The target was the small subunit of 3-isopropylmalate dehydratase from Clostridia, an enzyme of leucine biosynthesis. The site was a largely helical surface, with a stretch of loop along one side, where hydrophobic side chains lay among charged ones.

Target sequence: MVPIFRGKVWKFGDNVDTGQILPGQYLTLTDPHELAQHAMESIRPGFASLVQPGDLIVAGHNFGTGSSREHAAKALKYAGIAAVLAESIARIFFRNAFNIGMAAIPVKGISSMVTEGDWLEIDLHQGIVINLTTGRYISFAPLPSVMLAILAEGGIIPYTTKLLTQERGINV

Starting binder sequence: MEELLEVILEIQRELRGKISEEDFKDLLDDLADAMVRIYYRNKKGVTEEILKAAIEKLRDRAREALKRQ

The predicted pose of the binder on its target:
Amino acid sequence: MVPIFRGKVWKFGDNVDTGQILPGQYLTLTDPHELAQHAMESIRPGFASLVQPGDLIVAGHNFGTGSSREHAAKALKYAGIAAVLAESIARIFFRNAFNIGMAAIPVKGISSMVTEGDWLEIDLHQGIVINLTTGRYISFAPLPSVMLAILAEGGIIPYTTKLLTQERGINV
Amino acid sequence: MEELLEVILEIQRELRGKISEEDFKDLLDDLADAMVRIYYRNKKGVTEEILKAAIEKLRDRAREALKRQ
Repeated sequence: MVPIFRGKVWKFGDNVDTGQILPGQYLTLTDPHELAQHAMESIRPGFASLVQPGDLIVAGHNFGTGSSREHAAKALKYAGIAAVLAESIARIFFRNAFNIGMAAIPVKGISSMVTEGDWLEIDLHQGIVINLTTGRYISFAPLPSVMLAILAEGGIIPYTTKLLTQERGINV
Repeated sequence: MEELLEVILEIQRELRGKISEEDFKDLLDDLADAMVRIYYRNKKGVTEEILKAAIEKLRDRAREALKRQ
């Protein structure tokens, strides 16, 4: 993903946990595209069929609490969600999203400045969210360049594999 | 944070294919967690403490993973 991007908002409340993001009956699925078909199904029926690539989630406090498994983050990413912005995000969910190239950013005050269907512009490098629909904006802690590079390549493994491939190719 | 990236590169260079994929994933998850904790705290003294702990834990886990092979 690029460090500056735009997307349409799907808005949720507080305490959206991993079981609400992906119901536990689907934890046996291994194909991320199958997981994506069931994203948010218990609290937003039809979500997976309506999400467009680049859409955003905005949520309240404690987004992504519950299981440490990657299934919930994979379901959202492969459904087409580019980023999650929330009042607070469980650290393990942030890590799991980060590992697969999806941004999950705590932004204090984001819920009160966004309505479902609004368009946001997010600058991860400068730590700014602009609500393009209303003209309001808010700041958050900028992502360091290393984290931006990891997100751009789709996770830690793809990024470090690219770097090691480039080391081998430097001698050519 | 670049220190964590260098450790990840070393792990991938030296251990990938020599330990189980599960153990490899676990090592990378620990380092990713350290990066996230540094981002959440963003203090120099705390950053160095998190980095040191992650590297020491990593070395122990890598030794145990190699013993299983």

All structures and binding outcomes described here came from computational prediction, and none was measured. The binder had 69 residues, and every residue named below with a number of 70 or higher belongs to the target.

The binder's first helix initially laid Leu5, Ile8 and Leu9 against the target's helical stretch from Ile156 to Leu164. Its second helix ran past target Arg91, Phe94, Arg95 and Phe98, with Tyr39 reaching the loop around Ala141. Each variant was compared with the reference, meaning the best design up to that point, beginning with the starting binder.

The first variant combined Q12D and A32S and was strongly favored by the calculation. In the first helix, Gln12 had hydrogen bonded to target Thr160 and Thr161, whereas the shorter Asp12 kept only the contact with Leu164. In the second helix, Ser32 preserved alanine's contact with Arg95, added one with Phe98 and formed a hydrogen bond to Asn99. A small hydroxyl group plausibly suited this close approach to an amide. Other contacts shifted too, with binder Phe24 reaching Leu164 and Ile8 leaving the interface, so neither change could take sole credit. This variant became the reference.

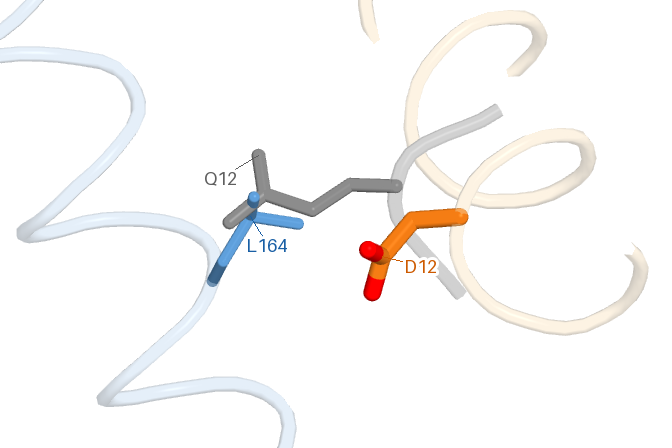
Q12D beside target Leu164, with the old binder laid onto the new pose, the old side chain in gray, the new one in orange and target residues in blue. These views use one predicted model apiece and draw its polar contacts as dashes; the text follows the consensus of the predictions, so the two can differ.

F24V with V36I, both in the second helix, was disfavored. Val24 no longer reached target Leu164 as the phenylalanine ring had. Ile36 retained valine's contacts with Arg91, Phe94 and Arg95 and added Phe98. The lost ring contact may have outweighed that addition, and the reference was kept.

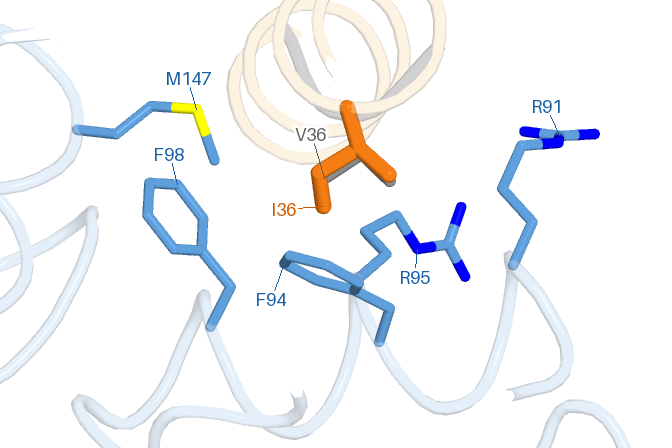
V36I with target Arg91, Phe94, Arg95, Phe98 and Met147.

The calculation favored the next pair, L9M and R37E. Leu9 had touched target Leu163 and Glu167, and the longer, more flexible methionine reached Leu164 as well. In the second helix, Arg37 had placed a positive charge near target Arg91, and glutamate turned this repulsion into a salt bridge. Binder Asp29 and Asp33 also gained salt bridges to Arg95. Both fuller packing and better charge matching could have contributed, and the two changes were carried into the new reference.

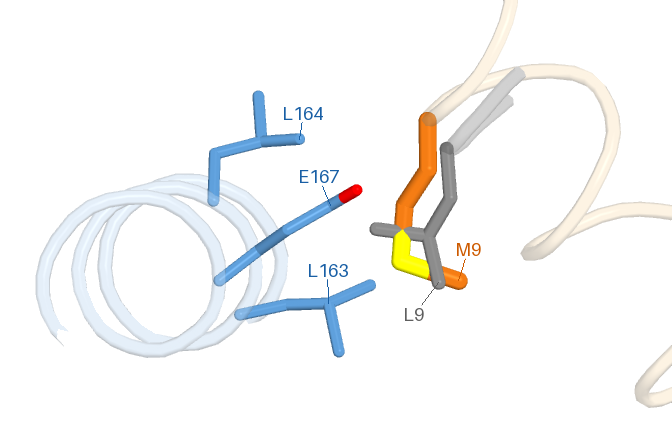
L9M with target Leu163, Leu164 and Glu167.

Two charge reversals in the second helix, K25E and D33R, were disfavored. Glu25 still lay against target Ile157 but lacked lysine's salt bridge to Glu70. Arg33 replaced a salt bridge to Arg95 with a close approach of positive charges. The original charges appeared to be the better match for this surface, and they were retained.

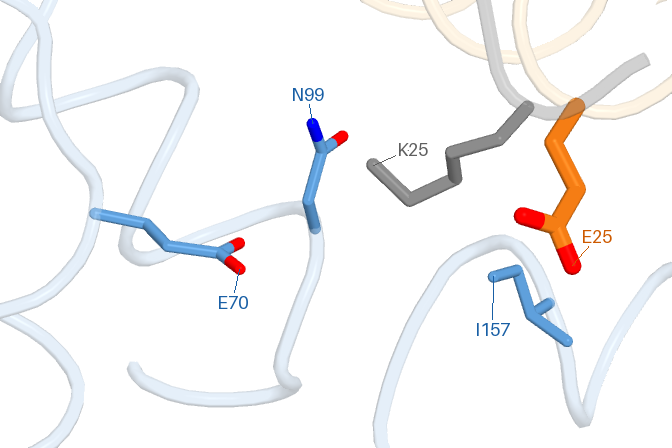
K25E with target Glu70, Asn99 and Ile157.

A variant carrying E37Q and Y40W was also disfavored. Neutral Gln37 touched target Arg91 without forming a salt bridge, and the bridge from binder Asp29 to Arg95 disappeared. At the end of the second helix, Trp40 extended tyrosine's contacts with Arg91 and Phe94 to Ile89 and Pro106, but lost the hydrogen bond to the Ile89 backbone. The broader ring apparently did not make up for the lost polar interactions.

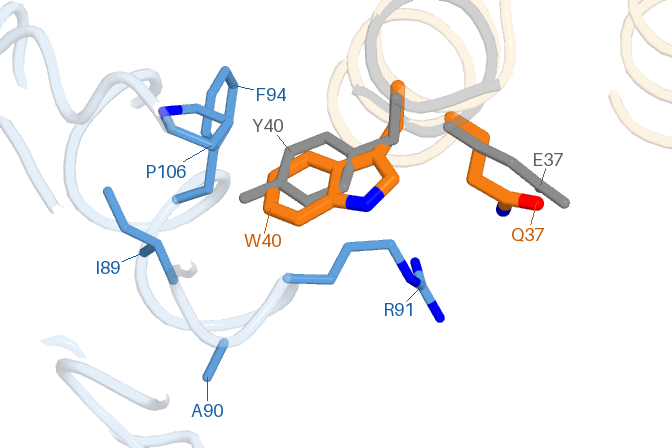
Y40W and E37Q with target Ile89, Ala90, Arg91, Phe94 and Pro106.

Pairing L28S with Y39F was strongly disfavored. In the middle of the second helix, Ser28 exchanged leucine's nonpolar contact with target Thr160 for a hydrogen bond. Phe39 stayed among Phe94, Leu143, Pro144 and Met147, but without the tyrosine hydroxyl it could not hydrogen bond to the backbone of Ala141. Either the loss of bulk at position 28 or the loss of this link to the target loop could have been costly.

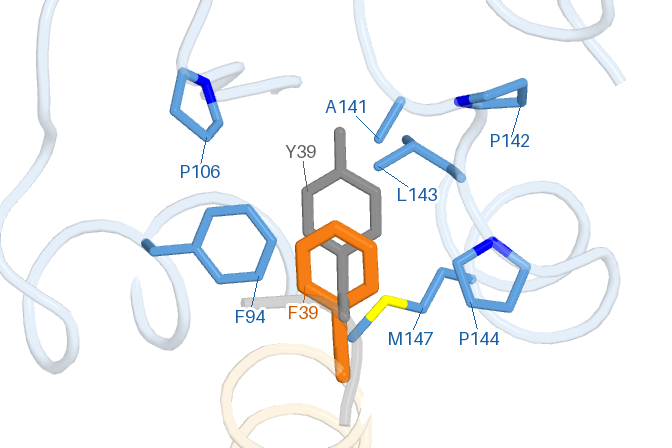
Y39F with target Phe94, Pro106, Ala141, Pro142, Leu143, Pro144 and Met147.

Changing both neighboring tyrosines, through Y39T and Y40F, was strongly disfavored as well. Threonine was too short to fill the space of Tyr39, keeping only target Met147 and losing the bond to Ala141. Phe40 remained against Arg91 and Phe94 but gave up the bond to Ile89, while binder Met35 lost contact with Phe98. The extensive loss of packing at position 39 offered the likeliest explanation.

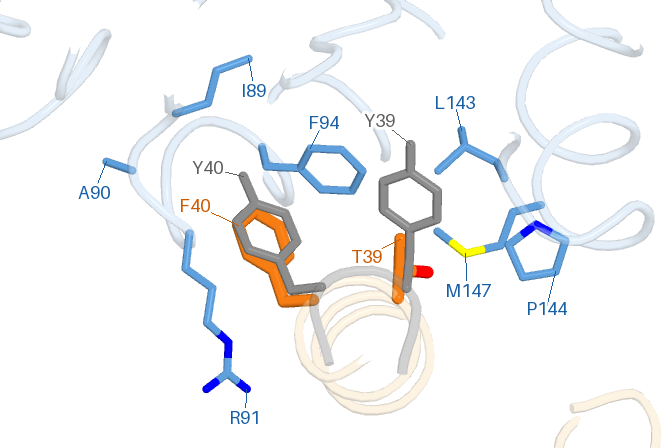
Y39T and Y40F with target Ile89, Ala90, Arg91, Phe94, Leu143, Pro144 and Met147.

The calculation strongly disfavored F24M together with Y39F. Methionine, although hydrophobic and fairly long, did not maintain the contact of Phe24 with target Leu164. Phe39 again kept most of its ring contacts while losing the hydrogen bond to Ala141, and binder Met35 lost Val146. Thus both ends of the second helix gave up an interaction.

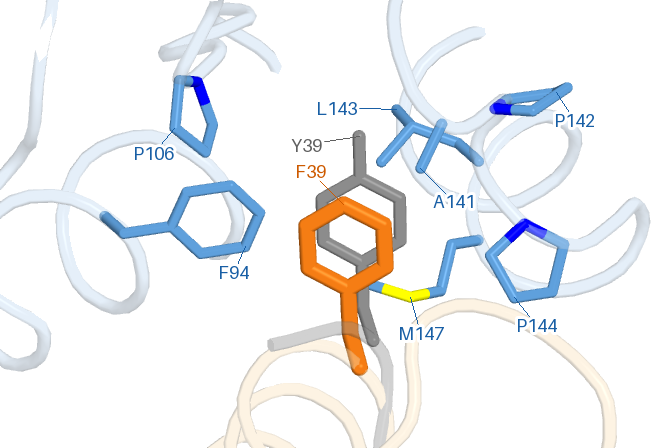
Y39F, from the variant with F24M, among target Phe94, Pro106, Ala141, Pro142, Leu143, Pro144 and Met147.

With E2N as its partner, Y39F was disfavored by a smaller margin. Near the binder's amino terminus, Asn2 only grazed target Val146, against which Glu2 had rested. Phe39 lost Met147 in addition to the Ala141 bond. Y39F had now fared poorly with three different partners, which suggested that the hydroxyl mattered, although the change was never tested alone.

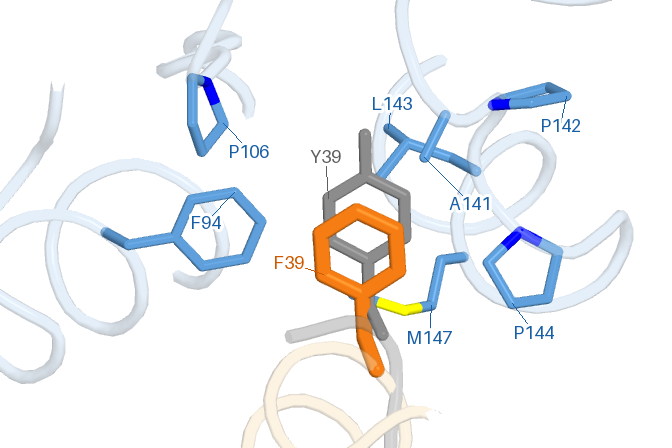
Y39F, from the variant with E2N, among target Phe94, Pro106, Ala141, Pro142, Leu143, Pro144 and Met147.

The combination of L28A and N42F was strongly disfavored. Ala28 touched target Ile157 in place of Thr160. In the loop after the second helix, Asn42 had only brushed Ala141, and phenylalanine found no lasting partner there. Farther away, binder Met9 lost Glu167, and Asp12 lost a salt bridge that it made to Arg168 in the reference. Shrinking Leu28 may have altered how both helices sat on the target.

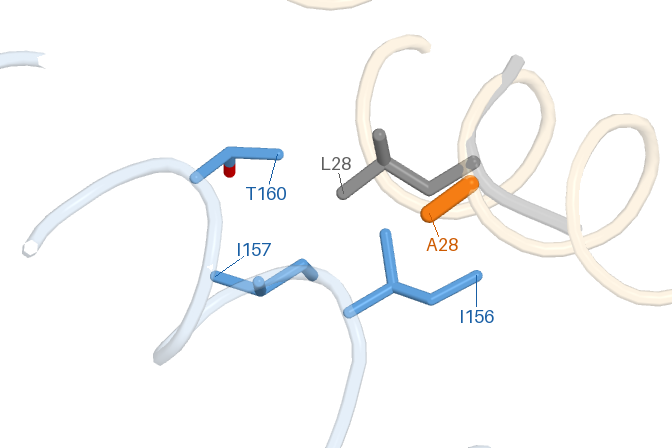
L28A with target Ile156, Ile157 and Thr160.

R13K with Y40R was neither favored nor disfavored. Lys13, in the first helix, did not sustain arginine's salt bridge to target Glu167. Arg40 reproduced the interactions of tyrosine, lying along Arg91 and Phe94 and hydrogen bonding to the Ile89 backbone, as its long aliphatic stem and polar tip allowed. Unless the two effects canceled, neither that salt bridge nor an aromatic ring at position 40 was essential. The reference stayed in place.

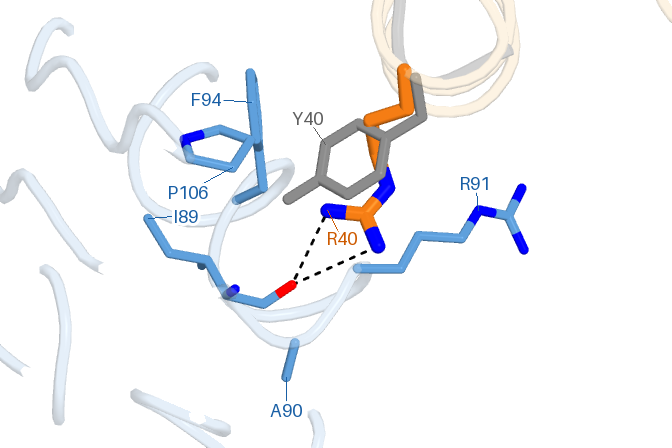
Y40R with target Ile89, Ala90, Arg91, Phe94 and Pro106.

The variant with R16D and D29T was strongly disfavored. Arg16, in the loop after the first helix, had rested against target Arg168 despite their like charges, and Asp16 made no persistent contact. Thr29 touched Arg95 but lacked aspartate's salt bridge to it and hydrogen bond to Asn99. Binder Lys25 also lost its bridge to Glu70, and Met1 left Pro144 and Met147. Although both changes removed a like-charge pairing, at Arg168 and Glu70 respectively, the interactions sacrificed seemed to matter more.

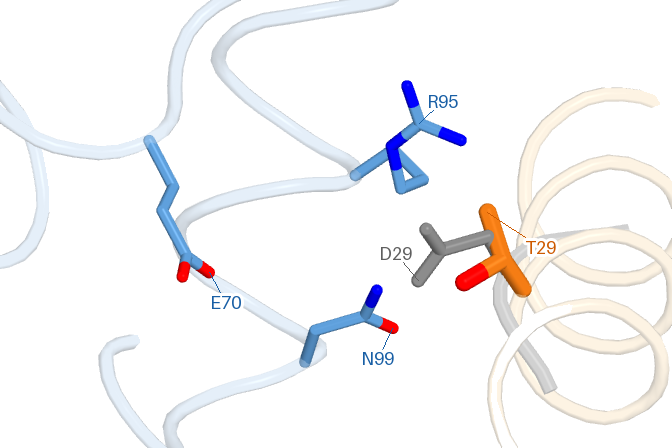
D29T with target Glu70, Arg95 and Asn99.

Two changes in the first helix, E2Q and M9Y, were strongly disfavored by the calculation. Gln2 lost the contact with target Val146. Tyr9 touched only Leu163, whereas methionine had also reached Leu164 and Glu167. A rigid ring probably followed this helical surface less well than a flexible chain, though the change at position 2 may have shared the blame.

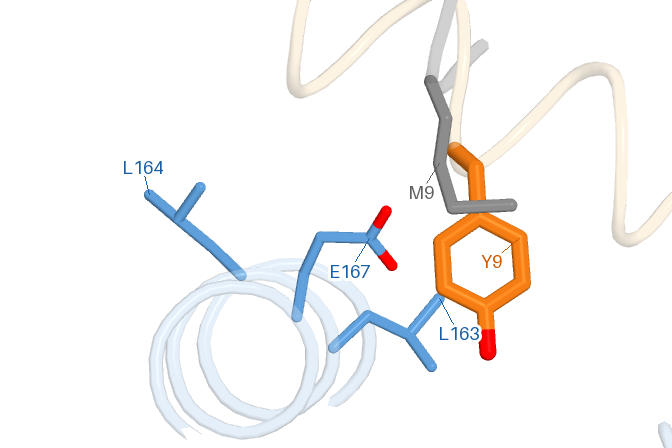
M9Y with target Leu163, Leu164 and Glu167.

L31I with D33N, both in the second helix, left the prediction essentially unchanged. Ile31 made only marginal contact with target Ile156, which leucine had reached more fully. Asn33 stayed against Arg95 and replaced the salt bridge with a hydrogen bond. Considered beside D33R, this suggested that position 33 could accept a neutral polar partner for Arg95 more readily than a positive one. Neither change was adopted.

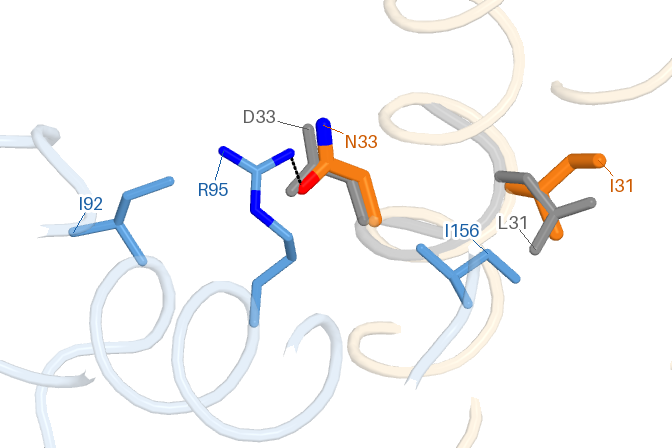
D33N and L31I with target Ile92, Arg95 and Ile156.

When R13Q was combined with F24V, the result was strongly disfavored. Gln13 lost the salt bridge to target Glu167, Val24 again fell short of Leu164, and binder Arg16 parted from Arg168. Since the same bridge had been lost without evident cost in the R13K variant, its absence alone was an unlikely explanation. Several losses along one target helix may have compounded each other.

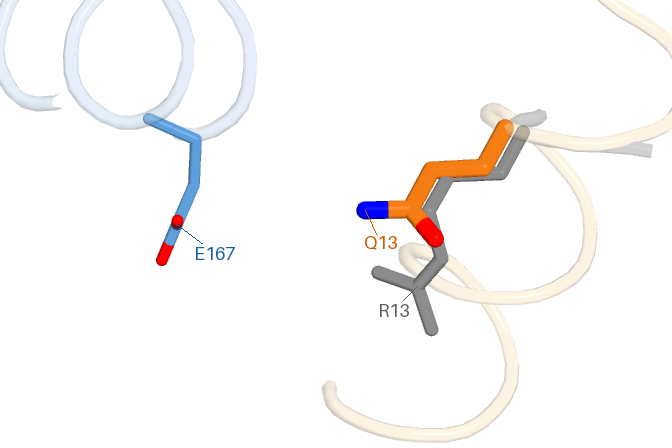
R13Q with target Glu167.

Enlarging adjacent residues with L28F and D29E was strongly disfavored. Leu28 had rested against target Thr160, and Asp29 had engaged Arg95 and Asn99. The variant could not be placed reliably on the target, so no new contacts could be interpreted. Crowding in the middle of the second helix was a possible but unconfirmed cause.

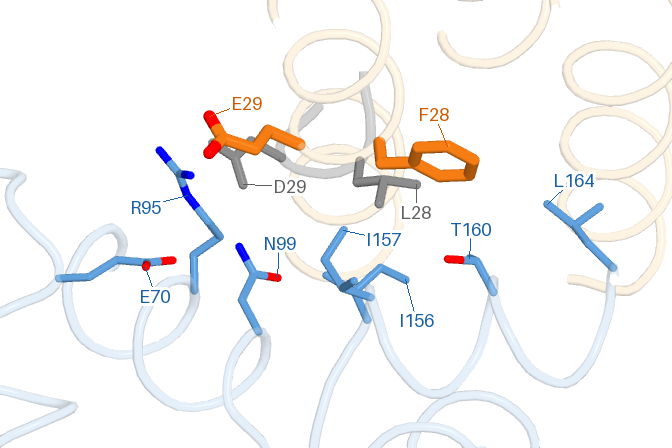
D29E and L28F with target Glu70, Arg95, Asn99, Ile156, Ile157, Thr160 and Leu164.

Y40L together with L58M was favored. Leu40 gave up the hydrogen bond to target Ile89 but kept Arg91 and Phe94 and added Pro106, while binder Val36 gained Phe98 and Leu31 lost Ile156. Position 58, in the third helix, had no regular contact with the target before or after. A compact aliphatic side chain may have fitted well at position 40, although tryptophan had also reached Pro106 in a disfavored variant, and an indirect effect of Met58 could not be excluded. Both changes entered the reference.

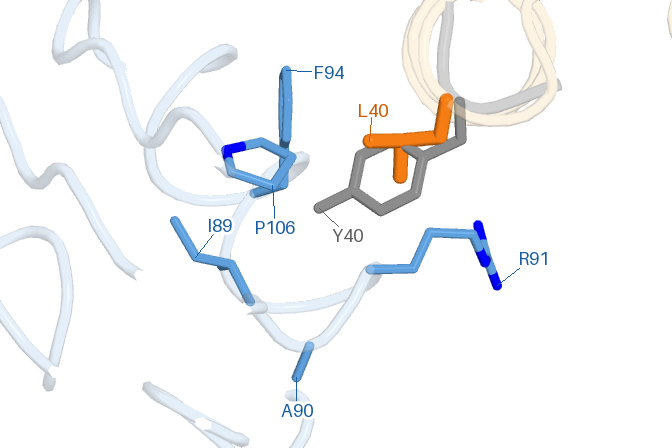
Y40L with target Ile89, Ala90, Arg91, Phe94 and Pro106.

This last reference was the best design overall, carrying L9M, Q12D, A32S, R37E, Y40L and L58M. The calculation strongly favored it over the starting binder and modeled its interface with confidence.

Final binder sequence: MEELLEVIMEIDRELRGKISEEDFKDLLDDLSDAMVEIYLRNKKGVTEEILKAAIEKMRDRAREALKRQ

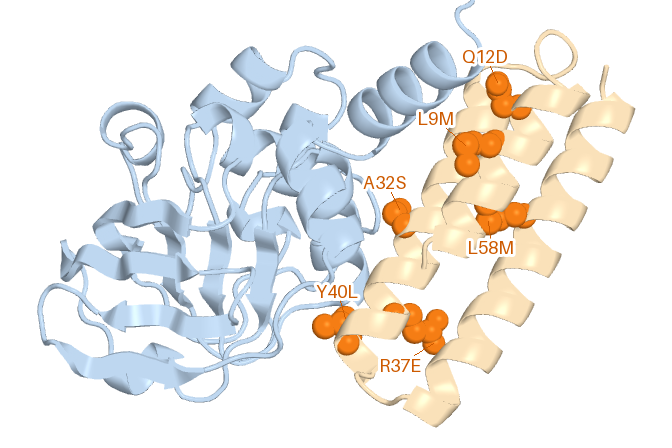
The whole final complex, with the target in pale blue, the binder in pale orange and side chains that differ from the start as orange spheres.

Because changes came in pairs, the preferences of individual positions remained inferences. The predictions favored a hydrophobic face on the binder's second helix: Phe24 against target Leu164, Leu28 against Ile156 and Thr160, Met35 and Val36 around Phe98, and Leu40 beside Phe94 and Pro106. Tyr39 was the best supported requirement, with its ring among nonpolar target residues and its hydroxyl on the Ala141 backbone. On the first helix, Leu5 and the flexible Met9 covered the region around Leu163.

Around these contacts, the predictions favored complementary polar groups: Lys25 for target Glu70, Asp12 for Arg168, Asp29 and the small Ser32 for Arg95 and Asn99, and aspartate or asparagine at position 33. Glu37 was preferred near Arg91, although its salt bridge did not persist in the final model. The changes to avoid, according to the calculation, were replacing Tyr39 or Phe24, shrinking or enlarging Leu28, altering Asp29, placing a ring at position 9, and reversing the charges that faced Glu70 and Arg95.